# Changing a nanobody against a DUF5618 protein

The target was a DUF5618 domain-containing protein from Cytophagales.

Target sequence: MDNYQEITRYLDNAREILSTKANKEGQFYKDIKYVQMASGTAYNAALMIADEYLRKKEGAKFTKPNSIDEYRVRLNKHNKTLLAYLNRAYDMLHLAGYYHGTPSVGTIKQGMEAAQKMLALIEH

Starting nanobody, numbered sequentially along its chain: QLQLVESGGGLVQAGGSMRLSCAASGSITGYFMGWHRQAPGKQRELVAAIFGPVTFYDDSVKGRFTISRDNTKNTVYLQMNSLKVEDTAVYYCARLGGIRGGPDYWGQGTQVTVSS

Structure prediction before any mutation:
Amino acid sequence: MDNYQEITRYLDNAREILSTKANKEGQFYKDIKYVQMASGTAYNAALMIADEYLRKKEGAKFTKPNSIDEYRVRLNKHNKTLLAYLNRAYDMLHLAGYYHGTPSVGTIKQGMEAAQKMLALIEH
Amino acid sequence: QLQLVESGGGLVQAGGSMRLSCAASGSITGYFMGWHRQAPGKQRELVAAIFGPVTFYDDSVKGRFTISRDNTKNTVYLQMNSLKVEDTAVYYCARLGGIRGGPDYWGQGTQVTVSS
Repeated sequence: MDNYQEITRYLDNAREILSTKANKEGQFYKDIKYVQMASGTAYNAALMIADEYLRKKEGAKFTKPNSIDEYRVRLNKHNKTLLAYLNRAYDMLHLAGYYHGTPSVGTIKQGMEAAQKMLALIEH
Repeated sequence: QLQLVESGGGLVQAGGSMRLSCAASGSITGYFMGWHRQAPGKQRELVAAIFGPVTFYDDSVKGRFTISRDNTKNTVYLQMNSLKVEDTAVYYCARLGGIRGGPDYWGQGTQVTVSS
């Protein structure tokens, strides 16, 4: 399975959980456990996108980063726009969504959009 | 038709450990697999879930429970440590679905009873 197909599967599964399990009512999700599951999944997709980008830029020397700080250093060298979207995904999906369980539809939408924008940047 | 069969439940003293297993008759790759529990008189609640490297734990079990999977055996596990009387419930394995995966699939459940 190529890495693009796997990234798309993660994003699709996150959207599916949000739409079918998280019980959106207006601007808030009611089933926070599913918001956390979906947010963690989408953030992992964002990291997979960053991995694919760095793999292409670094070639045979590529190693998977071990921390968000390592992603920040290595992306800053190559693509500050991609880094900005990763930082947004980190804040909205990893911290607010996954760890803190935000009920905010708007917050999660911003994080999902950031991950989608990251994907669009590397498809070129 | 996917079938999920839980095993490993039973009676355990508070502070003890127990491992639940969920054997699947069909593919669980690419789906969220979850453990839910239902205590007497309460609603069924999600306890832990796993998809690829992503795990989720309810706050009440963080640090005590570990979800894992063995893709070669098509099996999901829940390792439960430092068990409390409040963990007493029927535990259900589920493959969580949606538009792409169809309906959710549930096992029959396995009873876990934690005595003080």

All structures and binding outcomes here came from computation, not experiment.

## Trial 1: A to F at position 49, D to W at position 58

Changing A to F at position 49 and D to W at position 58, both in CDR2, was predicted to greatly destabilize the complex. A49 had rested against target M37, and D58 had formed a salt bridge with target K33. The variant could not be placed reliably. Crowding or the lost charge may have contributed, and the starting nanobody remained the parent sequence.

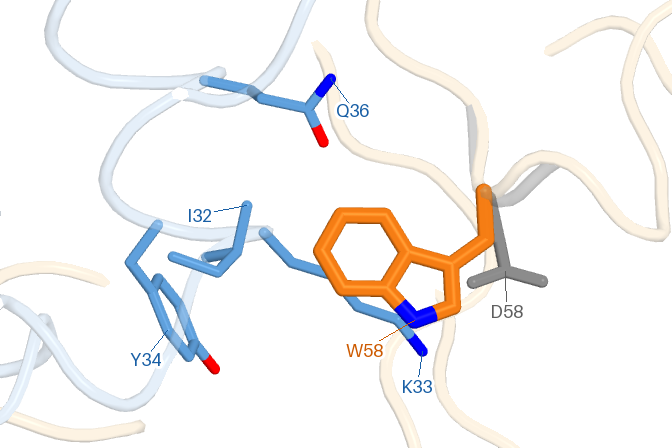
D to W at position 58, overlaid on the parent pose, with the old side chain gray, the new one orange and target I32, K33, Y34 and Q36 blue. Each close-up shows one of several predicted models, with close polar atoms joined by dashes; only those that persist from model to model count as bonds in the text.

## Trial 2: L to F at position 96

With L to F at position 96 in CDR3, predicted binding was sharply reduced. L96 had only grazed target Y34 and M37. The variant had no dependable pose, so contacts could not explain the loss.

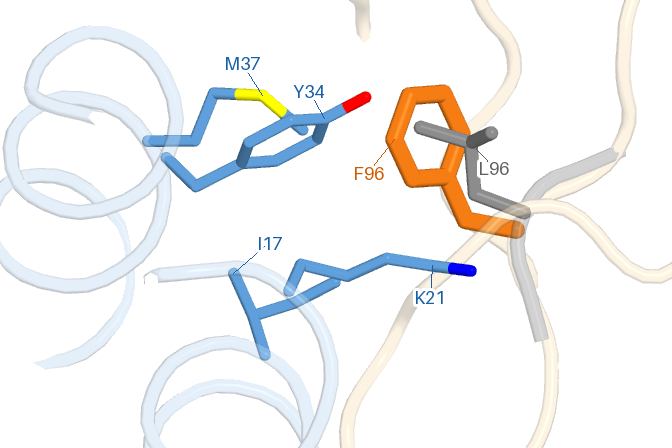
L to F at position 96, overlaid on the parent pose beside target I17, K21, Y34 and M37.

## Trial 3: F to T at position 51, D to E at position 58

The CDR2 pair of F to T at position 51 and D to E at position 58 badly underperformed in silico. F51 had nestled among target R9, Y10, N13 and T41, a surface that threonine is probably too small to cover. Glutamate kept the charge suited to target K33 but lengthened the side chain. The variant's placement was uncertain, and neither change could be singled out.

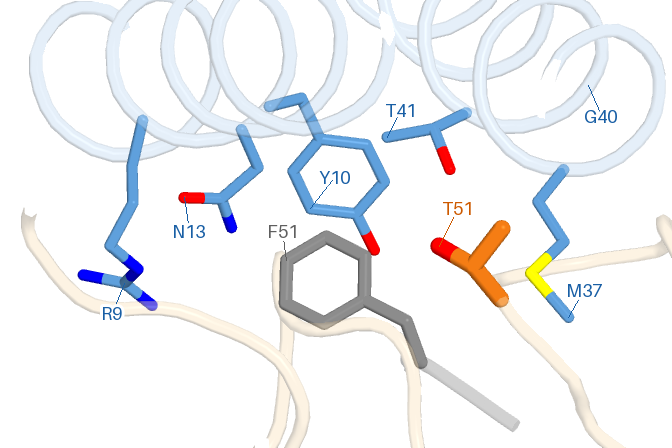
F to T at position 51, among target R9, Y10, N13 and T41.

## Trial 4: F to M at position 32, G to A at position 98

Combining F to M at position 32 in CDR1 with G to A at position 98 in CDR3 was predicted to be strongly deleterious. F32 had lain against target I17, M37 and T41, while the G98 backbone had hydrogen-bonded to target E16. No trustworthy arrangement emerged, perhaps because a flat ring was lost or the loop became more restricted.

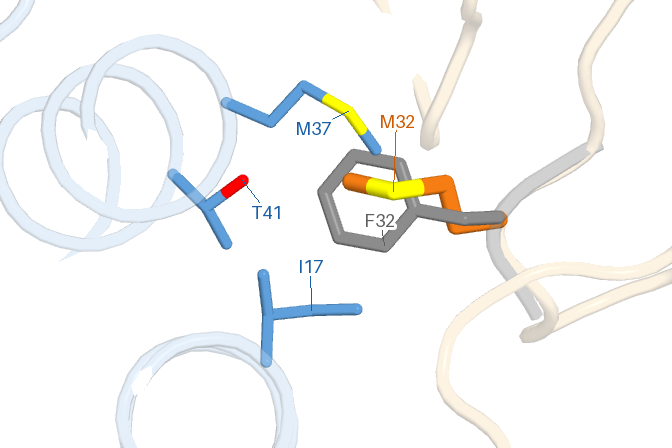
F to M at position 32, overlaid on the parent pose near target I17, M37 and T41.

## Trial 5: I to T at position 99

By the model, I to T at position 99 in CDR3 made the nanobody far less likely to bind. I99 had hydrogen-bonded to target E16 through its backbone, which threonine could also do in principle. With the variant's pose unresolved, the cause stayed unclear.

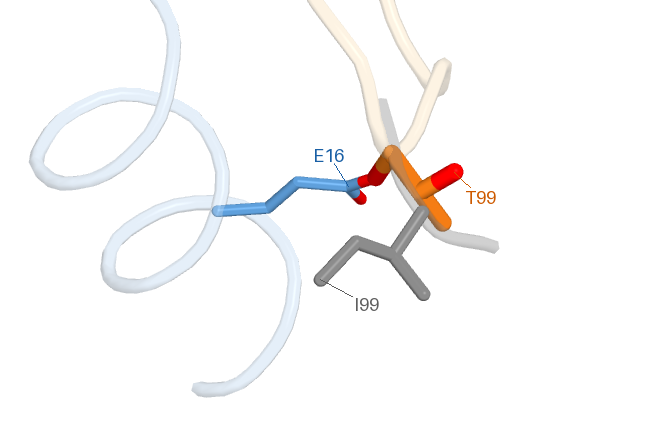
I to T at position 99, beside target E16.

## Trial 6: I to T at position 99, P to E at position 103

Together, I to T at position 99 and P to E at position 103 improved predicted binding. T99 only brushed target E16, and the backbone hydrogen bonds to it from binder positions 98 and 99 were gone. Neither P103 nor E103 made a lasting target contact, so contacts did not explain the gain.

Since T99 alone had underperformed, E103 made the difference in this pairing, possibly because removing proline let CDR3 settle differently. Both changes entered the parent sequence.

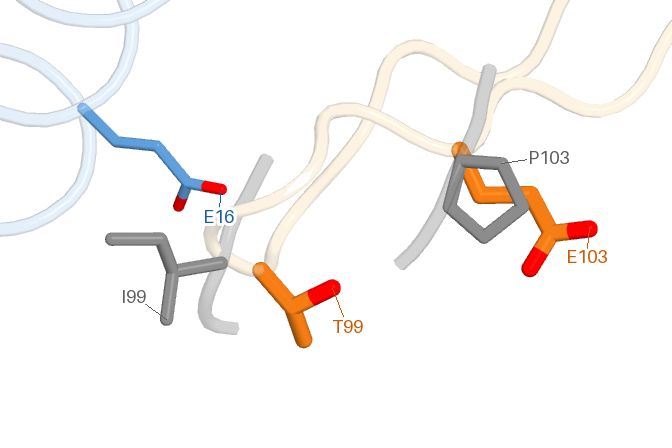
I to T at position 99 and P to E at position 103, with target E16.

## Trial 7: G to S at position 52, V to Q at position 54

Predicted binding was greatly reduced by G to S at position 52 with V to Q at position 54, both in CDR2. G52 had skimmed target Y10, and V54 had sat against target G40 and N44. The new contacts were uncertain, but both side chains grew and may have crowded the target helices.

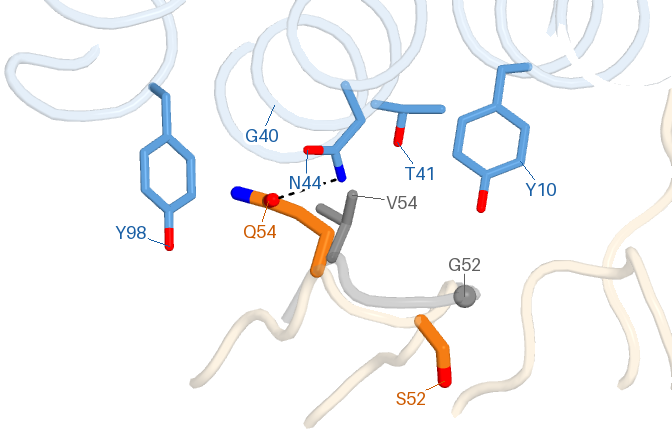
G to S at position 52 and V to Q at position 54, near target Y10, G40, T41 and N44.

## Trial 8: P to R at position 53, T to P at position 99

A variant carrying P to R at position 53 and T to P at position 99 underperformed the parent sequence in silico. In CDR2, P53 had fitted against target Y10, whereas R53 made only glancing contact with target Y10 and K64. P99 traded a light touch on target E16 for packing against target D12 and N13. Looser packing at position 53 may have outweighed that gain, though either proline change could have altered loop shape.

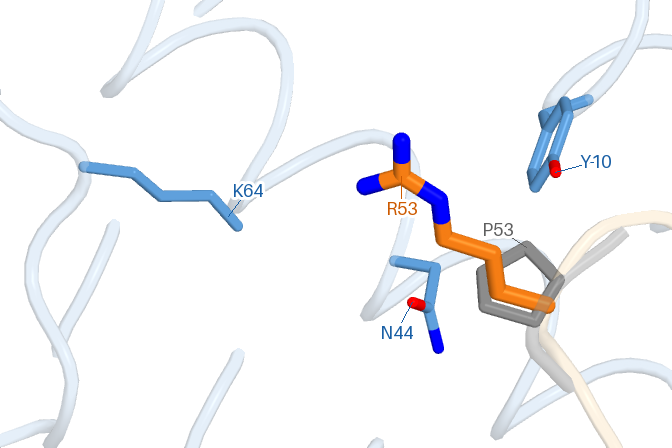
P to R at position 53, with target Y10, N44 and K64.

## Trial 9: V to Y at position 54

The change of V to Y at position 54 was predicted to destabilize the complex severely. Valine had fitted over target G40, where the absence of a side chain lets a partner approach the helix closely. Tyrosine was probably too bulky there, although no reliable pose confirmed this.

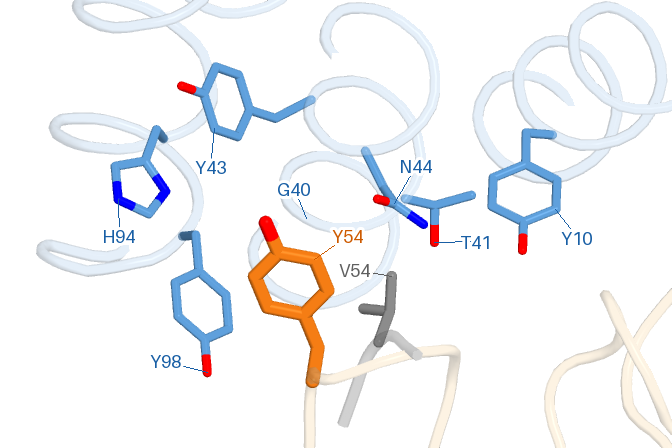
V to Y at position 54, near target G40, T41, Y43, N44 and Y98.

## Trial 10: F to Y at position 56

In CDR2, F to Y at position 56 was predicted to be deleterious. Both rings lay against target K33, Q36 and M37, so the contacts gave no explanation. One possibility was the cost of partly burying a hydroxyl without a hydrogen-bond partner.

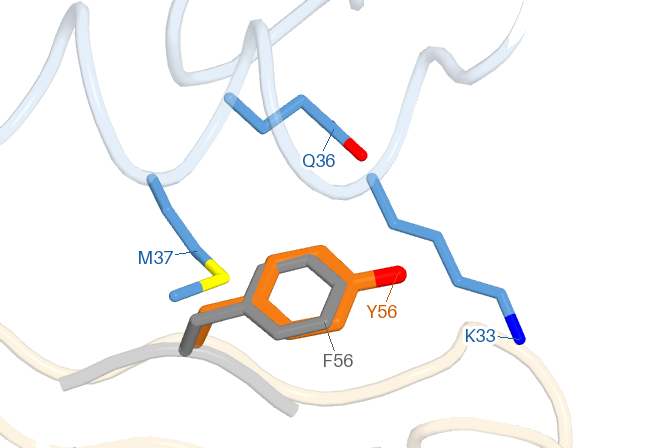
F to Y at position 56, beside target K33, Q36 and M37.

## Trial 11: G to Y at position 97

After G to Y at position 97 in CDR3, the nanobody was less likely to bind, by the model. Glycine had scarcely reached target E16, while tyrosine pressed against target E16, T20 and K21. The added contact may not have repaid the loss of glycine's backbone freedom or the partial burial of charged groups.

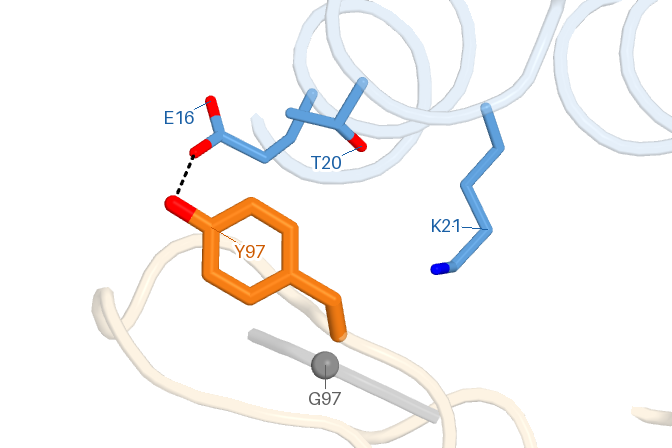
G to Y at position 97, with target E16, T20 and K21.

## Trial 12: F to M at position 32, V to I at position 54

Pairing F to M at position 32 with V to I at position 54 reduced predicted binding steeply. F32 had covered target I17, M37 and T41, and V54 had met target G40 and N44. The variant found no convincing fit despite staying hydrophobic, suggesting that shape mattered at one or both sites.

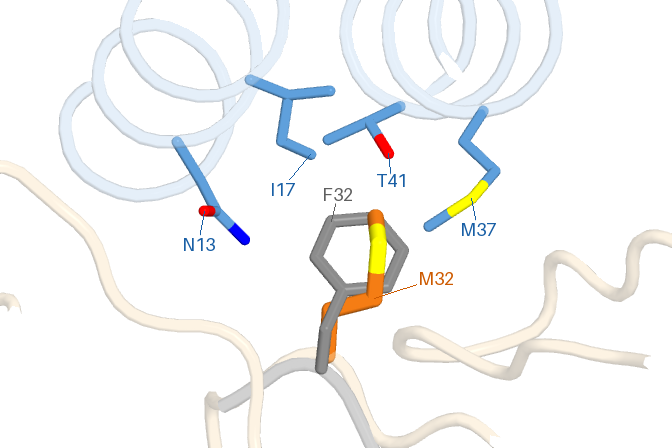
F to M at position 32, among target N13, I17, M37 and T41.

## Trial 13: F to M at position 32, V to L at position 54

The combination of F to M at position 32 and V to L at position 54 was predicted to be highly deleterious. It altered the same packing sites, and the new contacts again could not be established. Methionine was common to both variants but was never tried alone, so its share remained unknown.

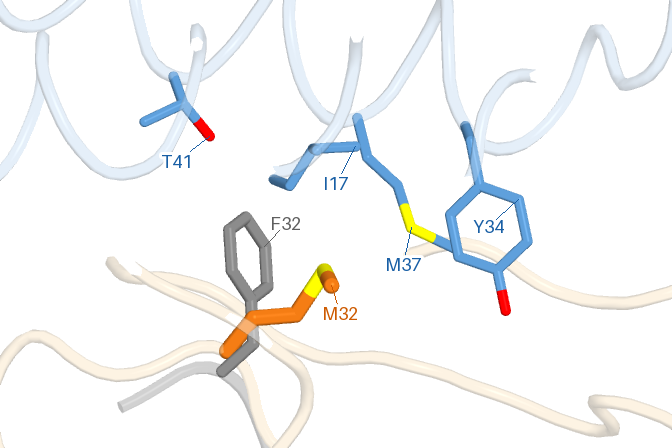
F to M at position 32, near target I17, Y34, M37 and T41.

## Trial 14: G to A at position 98

Alone, G to A at position 98 was predicted to be neutral. Glycine had lightly contacted target E16, and alanine added only a faint contact with target N13. The parent sequence kept glycine. This tolerance hinted that M32 had driven the loss in trial 4, although CDR3 had since changed.

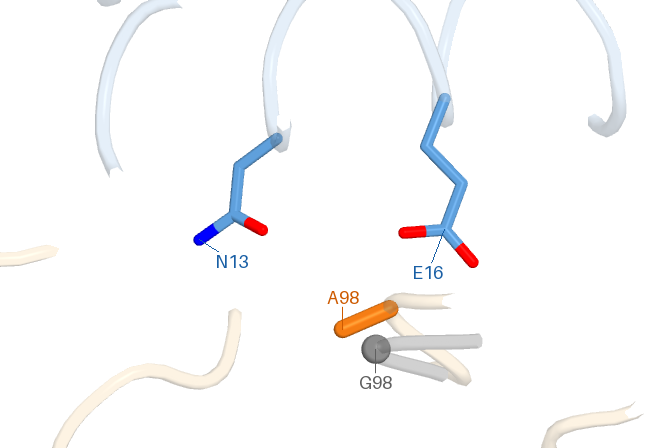
G to A at position 98, beside target N13 and E16.

## Trial 15: F to E at position 56

With F to E at position 56, the nanobody heavily underperformed in silico. The ring had spanned target K33, Q36 and M37, and the variant lacked a credible pose. Glutamate might have paired with the lysine, but probably could not replace a broad nonpolar face against the methionine.

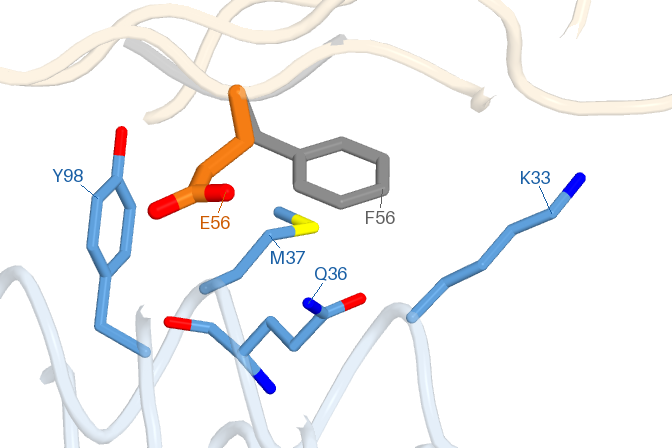
F to E at position 56, overlaid on the parent pose near target K33, Q36, M37 and Y98.

## Trial 16: L to F at position 96

On the current parent sequence, L to F at position 96 was predicted to stabilize the complex substantially. Leucine had made only marginal contact with target K21 and M37, whereas phenylalanine settled against target I17, K21, Y34 and M37, apparently filling a largely nonpolar gap. The binder's G98 backbone also gained a hydrogen bond to target N13. F96 joined the parent sequence.

The same change had sharply reduced predicted binding in trial 2. Only binder positions 99 and 103 differed, so T99 and E103 may have let CDR3 accommodate the ring.

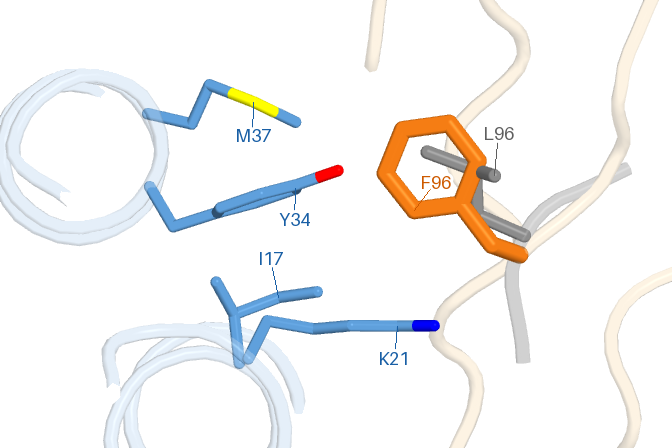
L to F at position 96, among target I17, K21, Y34 and M37.

## Trial 17: F to I at position 51

Changing F to I at position 51 left the nanobody much less likely to bind, by the model. F51 had contacted target R9, Y10, N13 and T41, and the variant's position was poorly defined. Isoleucine is also hydrophobic, so the ring's size and flatness probably mattered, consistent with the threonine variant in trial 3.

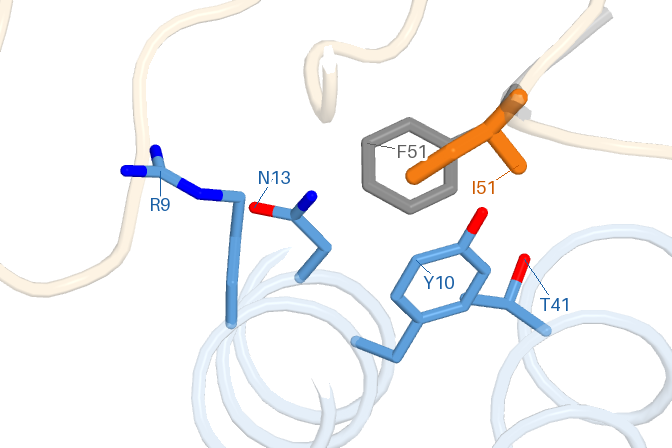
F to I at position 51, with target R9, Y10, N13 and T41.

## The resulting design

The best design came from trial 16 and carried L to F at position 96, I to T at position 99 and P to E at position 103. It far outperformed the starting nanobody in silico, and its interface was predicted with moderate confidence.

Final sequence: QLQLVESGGGLVQAGGSMRLSCAASGSITGYFMGWHRQAPGKQRELVAAIFGPVTFYDDSVKGRFTISRDNTKNTVYLQMNSLKVEDTAVYYCARFGGTRGGEDYWGQGTQVTVSS

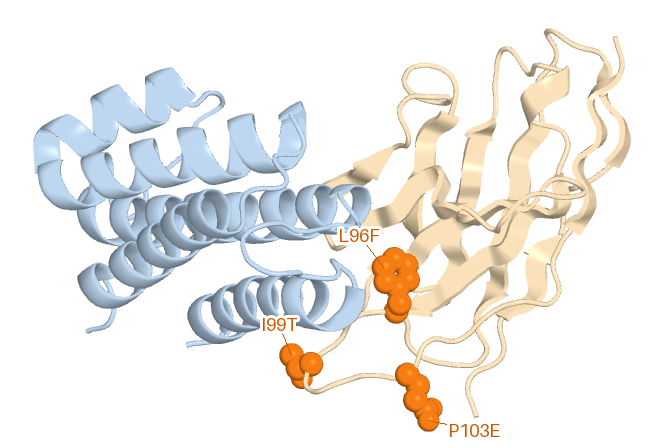
The final complex, with the target pale blue, the binder pale orange and side chains that differ from the start as orange spheres.

## What this target wants from a binder

The predictions favored flat, nonpolar rings against the target's helices. Binder F32, F56 and F96 surrounded target M37, while binder F51 covered target R9, Y10, N13 and T41. Single changes supported phenylalanine at positions 51, 56 and 96, the last only alongside T99 and E103. Support for F32 came from paired changes.

Compact binder residues A49, P53 and V54 completed the packing. Acidic D58 and D104 formed salt bridges with target K33 and K21, respectively, and the backbones of binder L46, T55, G98 and G101 supplied hydrogen bonds. The individual value of these polar contacts was not isolated.

The predictions disfavored losing the ring at binder position 51, adding a hydroxyl or negative charge at 56, and placing tyrosine at 54 or 97. More modest enlargements of V54 also underperformed, though only paired changes tested them. Added bulk was favored at position 96, beside a largely nonpolar patch, and even there it depended on the rest of CDR3.